The target is a leucine-rich repeat domain-containing protein from Aphanizomenonaceae.

Target sequence: MKLSVVATTIFTLTLGFYTPKVTAAPIKTPKTFTEWCQQKASLPQETRRTVEALLNVAETQNCSQANQTLTNLTFLDLGGNKISDIKPLSNLTKLTTLYLG

Starting minibinder: EEISIFLRFYKDKNEYFFLIKLTIRSRDDEYVFEENAPLTPESLEELRREFEEIIKKSKDKERLRRIFDSIMEMIEERLKKVLAQ

Modelled complex:
Amino acid sequence: MKLSVVATTIFTLTLGFYTPKVTAAPIKTPKTFTEWCQQKASLPQETRRTVEALLNVAETQNCSQANQTLTNLTFLDLGGNKISDIKPLSNLTKLTTLYLG
Amino acid sequence: EEISIFLRFYKDKNEYFFLIKLTIRSRDDEYVFEENAPLTPESLEELRREFEEIIKKSKDKERLRRIFDSIMEMIEERLKKVLAQ
Repeated sequence: MKLSVVATTIFTLTLGFYTPKVTAAPIKTPKTFTEWCQQKASLPQETRRTVEALLNVAETQNCSQANQTLTNLTFLDLGGNKISDIKPLSNLTKLTTLYLG
Repeated sequence: EEISIFLRFYKDKNEYFFLIKLTIRSRDDEYVFEENAPLTPESLEELRREFEEIIKKSKDKERLRRIFDSIMEMIEERLKKVLAQ
């Protein structure tokens, strides 16, 4: 195989495990929960965890149905889900109170 | 650590504002941060500095940084909409 590729990234391969990976790059930043949800399989684990928790709150696996339910909420309790990335909530403009546990 | 976030955007006399309250609870401590500020690039820069100070004092820095980055993106998106009017 090609060892030269590894050597090219050189003395900086000792990076943190949260450095973006190739799988996180290809598509434009999602703006709606529907978009976050539709690309769930390609999201980093922390982001995917939030999307899955939101689908559970909405009681559906359908991205558009979940988006409709979630956009009406003013309060959201995501406790018990180890949430650390709340970017999938960014289009939920009626939310004023969020509990993450 | 348990985290609660209150975030509200509002308009007063043709000016836009945000109100944010963060409650961070651990087993023995509770930290509350509250800020009411105009929705402007300058306020967002100051909020980012305040978030960095909170992160420095926390135990779970990575989790808070991810949460705070998301909050900043939400406020920045709202500021973009206001500036586009």

All structures and binding effects here are computed predictions that would need to be confirmed by experiment.

## Step 1: E2N + R8Y

In the binder's first strand, E2 hydrogen-bonded to target Y99 and packed against Y99 and G101, while R8 grazed target T96. The swaps were predicted to leave binding about the same, so the starting design remained the current lead. N2 touched only G101, but a new backbone hydrogen bond from binder I3 to G101 may have compensated.

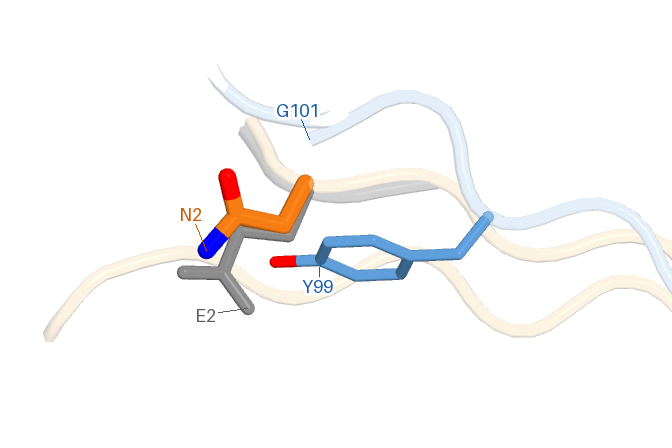
E2N beside target Y99 and G101, with the old side chain gray, the new one orange and target residues blue. Throughout, dashed lines are the polar contacts of just the one model drawn; the discussion ignores those that don't recur across predictions.

## Step 2: F6Y + R63H

Binder F6 rested on target T96. R63, in the second helix, hydrogen-bonded to the target backbone at I83, L100 and G101. This pair was predicted to weaken binding sharply and was dropped. No reliable pose emerged; histidine may lack arginine's reach, though F6Y could also be responsible.

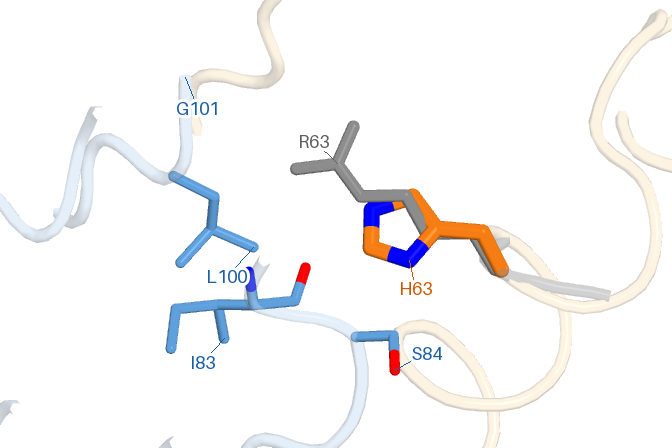
R63H overlaid on the earlier pose, with target I83, S84, L100 and G101.

## Step 3: E1G + I5T

Binder E1 only brushed target G101, whereas I5 both paired its backbone with target L98 and packed against it. Predicted binding weakened greatly, and the swaps were discarded. The binder could not be placed confidently, perhaps because the smaller, polar threonine covered the leucine poorly.

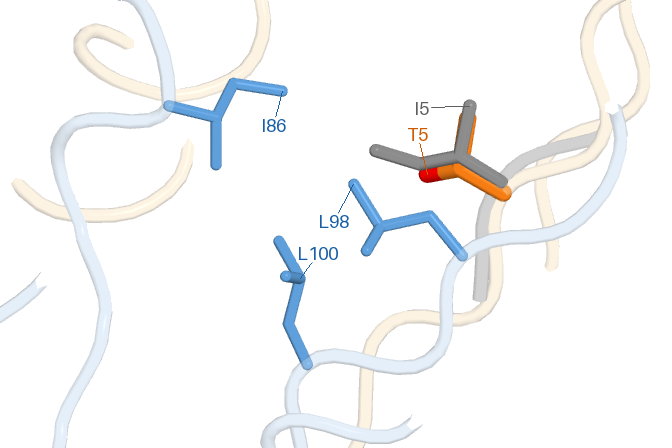
I5T overlaid on the earlier pose, with target I86, L98 and L100.

## Step 4: I3L + S70I

Binder I3 paired with and packed on target L100, while helix residue S70 hydrogen-bonded to target D85, I86 and K87. Little change in binding was predicted, and neither swap was kept. L3 retained the backbone pairing. I70 lost the hydrogen bonds, but its packing and a new contact between binder I71 and target I86 may have offset that.

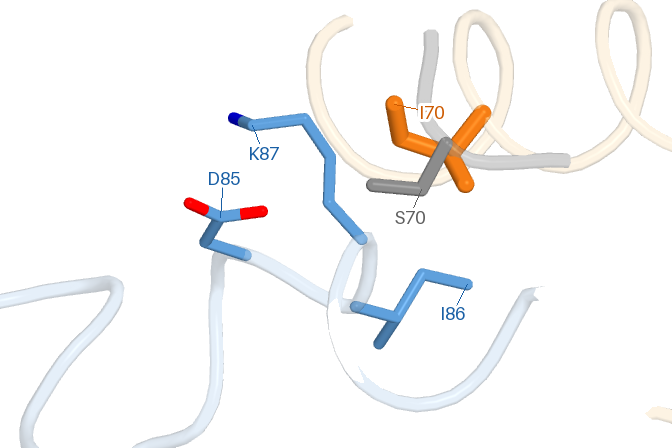
S70I beside target D85, I86 and K87.

## Step 5: I5F + L7V

Binder I5 and L7 formed backbone hydrogen bonds with target L98 and T96, respectively. Changing both was predicted to weaken binding severely, so the current lead stood. With no dependable pose, the cause was uncertain, but phenylalanine may have been too bulky or valine too short.

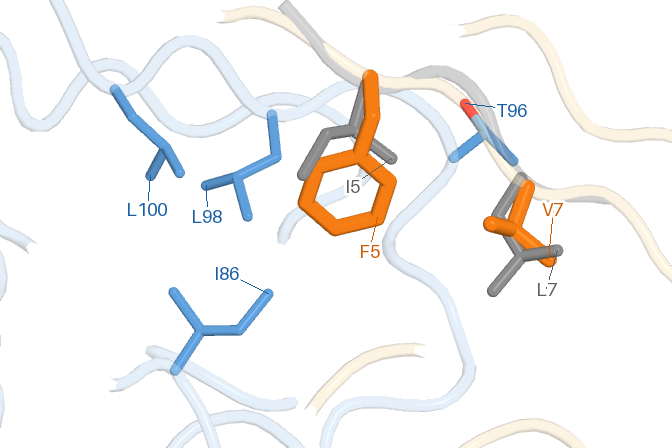
I5F + L7V overlaid on the earlier pose, with target I86, T96, L98 and L100.

## Step 6: S4N + I67L

Binder S4 skimmed target L98 and Y99. I67, in the helix, made a backbone hydrogen bond to target S84 and packed on S84 and L100. The swaps were predicted to strengthen binding greatly, and this design became the current lead.

N4 hydrogen-bonded to Y99 and packed on G101, while L67 kept S84 but left L100. The binder's strand also slid by two residues, pairing I5 with target L100 and L7 with L98. This new register probably fitted better, though neither swap could be credited alone.

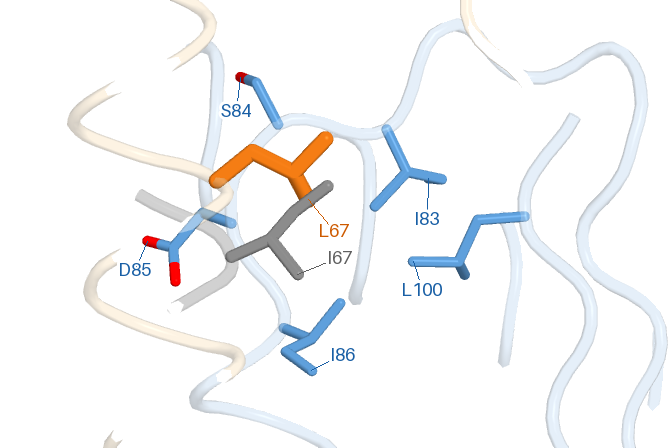
I67L beside target I83, S84, D85, I86 and L100.

## Step 7: R8Q + Y16A

Binder R8 lightly touched target T96 and T97; Y16, in the second strand, had no lasting target contact. The pair was predicted to strengthen binding and was carried forward into the current lead. Q8 hydrogen-bonded to T97, a suitable partner for its amide, but an indirect contribution from A16 remained possible.

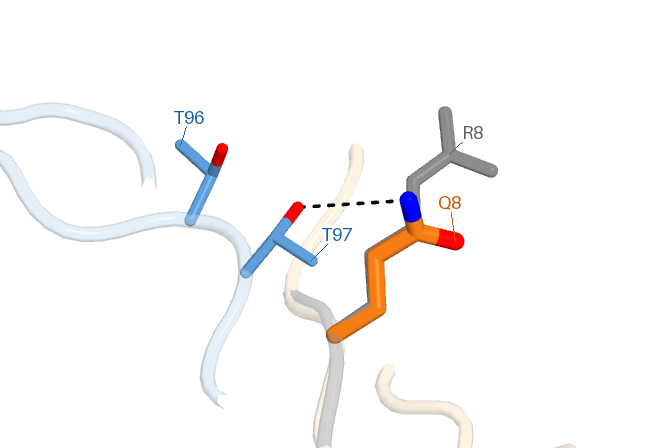
R8Q beside target T96 and T97.

## Step 8: F6M + F9L

Binder F6 now packed on target T97, and F9 paired with the backbone of target T96. Predicted binding fell steeply, and both swaps were rejected. L9 kept the pairing and M6 turned to target Y99. Binder N4 lost its bond to Y99, and binder M74 left target L89 and L98, suggesting that the hydrophobic packing had loosened.

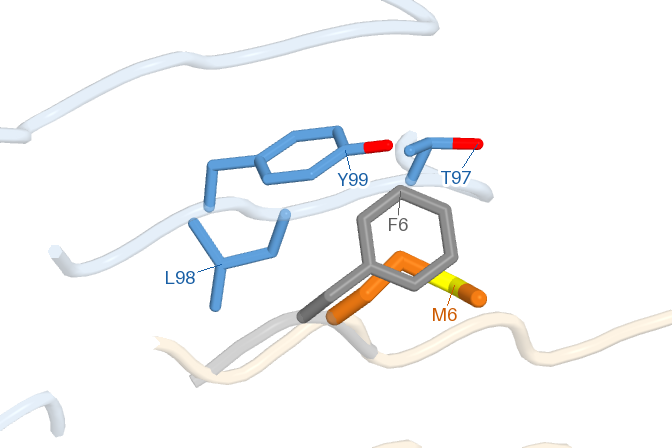
F6M beside target T97, L98 and Y99.

## Step 9: K11R + L83E

Neither binder K11, in the first strand, nor L83, in the second helix, touched the target consistently. Predicted binding was essentially unchanged, and the current lead stayed. The new side chains made no lasting contact either, which probably explained the result.

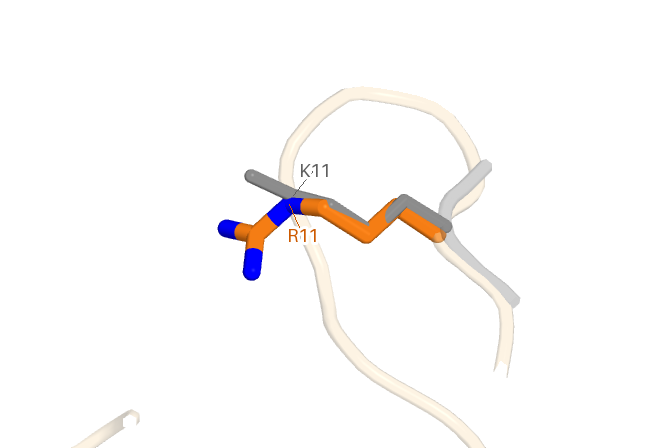
K11R, with no target residue close enough to be drawn.

## Step 10: R66K + M74K

On the binder's helix, R66 formed a salt bridge with target E46, and M74 nestled against target I86, L89 and L98. These swaps were predicted to weaken binding drastically and were abandoned. No convincing pose was found. Lysine preserves the charge at 66, so placing a charge against the hydrophobic patch at 74 seemed the likelier problem.

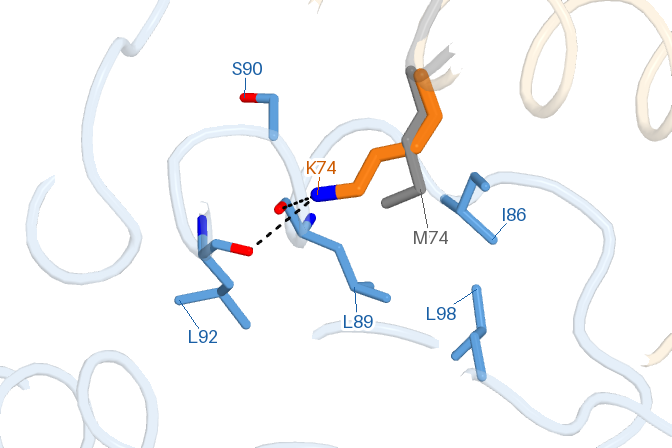
M74K beside target I86, L89, S90, L92 and L98.

## Step 11: F6L + E73V

Binder F6 lay against target T97, and helix residue E73 grazed target K87. Binding was predicted to stay about level, so the swaps were not adopted. L6 moved to target Y99 while binder Q8 packed on T97, and V73 had no stable contact. Position 6 apparently did not need an aromatic ring.

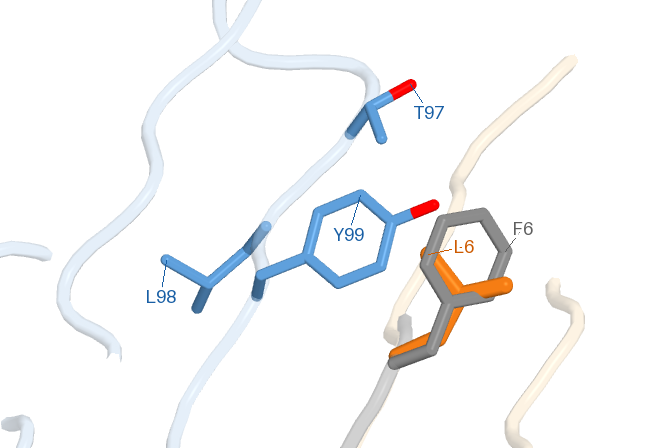
F6L beside target T97, L98 and Y99.

## Step 12: N4D + Q8R

Binder N4 and Q8 hydrogen-bonded to target Y99 and T97, respectively. The swaps made little difference to predicted binding and were not retained. Both bonds disappeared, leaving only glancing contacts. Neither therefore seemed essential, which cautioned against crediting the earlier gains to these bonds alone.

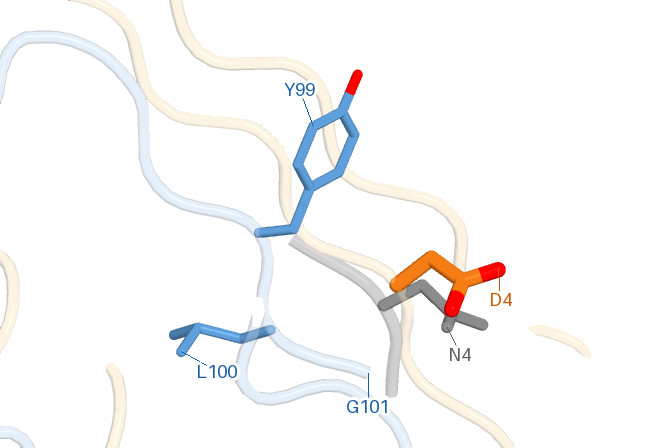
N4D beside target Y99, L100 and G101.

## Step 13: F6L + R66N

Binder F6 packed on target T97, while R66 paired with the charge of target E46. This combination was predicted to weaken binding and was set aside. L6 again met target Y99, N66 merely brushed target S84, and binder N4 and M74 lost contacts. Since F6L had been tolerated in step 11, the missing salt bridge was the likelier cause.

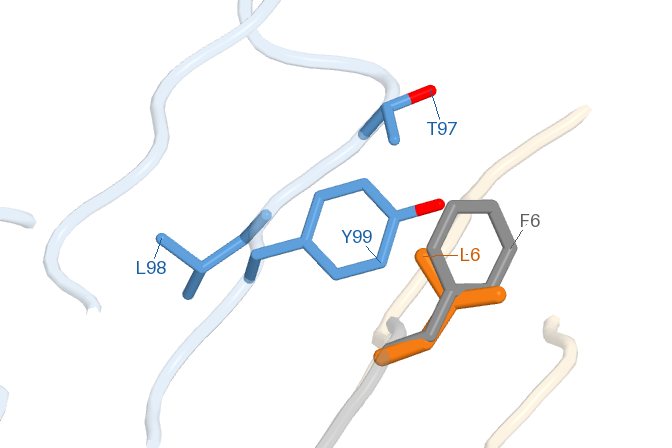
F6L, with the old binder overlaid on the new pose, beside target T97, L98 and Y99.

## Step 14: F6E + M74L

Binder F6 contacted target T97, and M74 covered target I86, L89 and L98. A large loss of binding was predicted, leaving the current lead in place. E6 still touched T97, but L74 packed on target S90 instead, and binder N4 and Q8 lost their hydrogen bonds. Branched leucine may not reach the patch as methionine does, though the new charge at 6 could also have hurt.

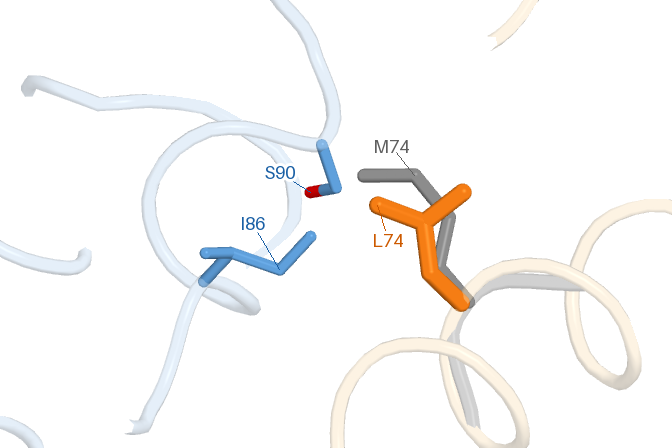
M74L, with the old binder overlaid on the new pose, beside target I86 and S90.

## Step 15: L7R + K81R

Binder L7 paired with the backbone of target L98, and helix residue K81 leaned on target T93. The swaps were predicted to weaken binding markedly and were discarded. R7 hydrogen-bonded to the target backbone at L89, L92 and L95, and R81 to target N91. The strand slipped back to its starting register, possibly to accommodate the charged R7, and the new bonds did not appear to compensate.

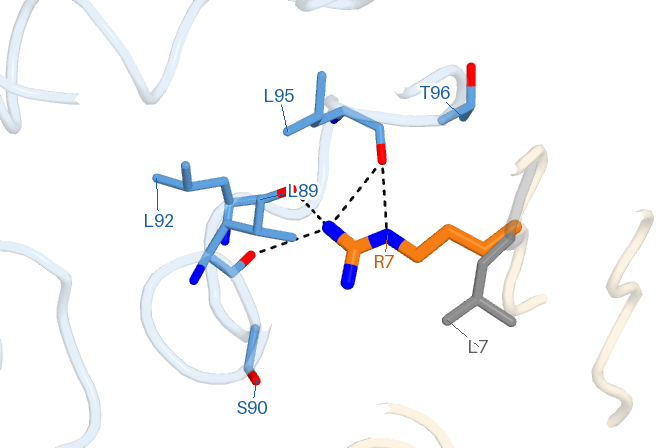
L7R, with the old binder overlaid on the new pose, beside target L89, S90, L92, L95 and T96.

## Step 16: L67G + R78Y

In the binder's helix, L67 contacted target S84, while R78 hydrogen-bonded to the target backbone at L92 and L95 and packed on T93. Predicted binding weakened heavily, and the pair was rejected. No trustworthy pose resulted. Glycine removes packing and can destabilize a helix, while tyrosine cannot reproduce arginine's hydrogen bonding, so either could be responsible.

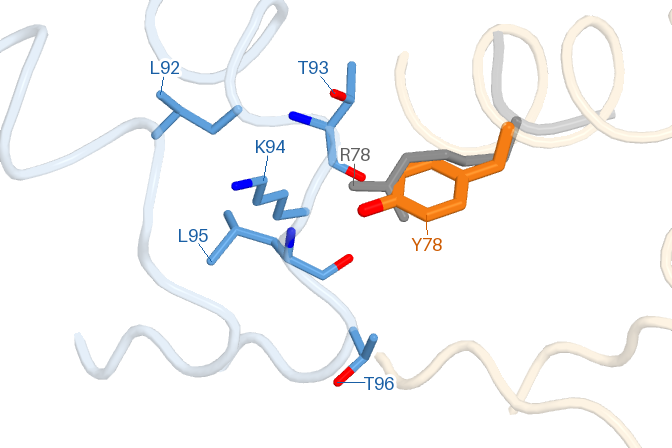
R78Y overlaid on the earlier pose, with target L92, T93, K94, L95 and T96.

## What the target wants

The best design came from step 7 and carried S4N + R8Q + Y16A + I67L. It was predicted to bind far more strongly than the start, with a confidently modelled interface.

Final sequence: EEINIFLQFYKDKNEAFFLIKLTIRSRDDEYVFEENAPLTPESLEELRREFEEIIKKSKDKERLRRLFDSIMEMIEERLKKVLAQ

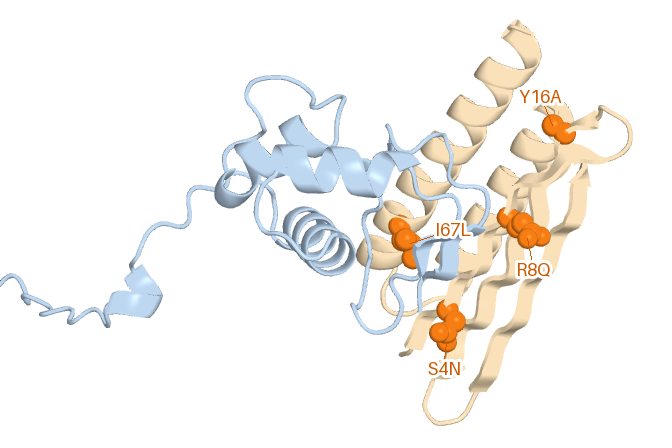
The final complex, with the target pale blue, the binder pale orange and the changed side chains as orange spheres.

The predictions favor a binder strand that pairs positions 5, 7 and 9 with target L100, L98 and T96, using hydrophobic side chains, here isoleucine, leucine and phenylalanine. Between them, position 6 tolerates phenylalanine or leucine, and the amides at 4 and 8 offer apparently dispensable hydrogen bonds.

Along the helix, they favor arginine at 66 for target E46, leucine at 67 beside S84, methionine at 74 against I86, L89 and L98, and arginine at 78 for the backbone of L92 and L95. Although swaps were tested only in pairs, the predictions argue against charges at 7 or 74, glycine at 67, losing the salt bridge, and returning the strand to its starting register.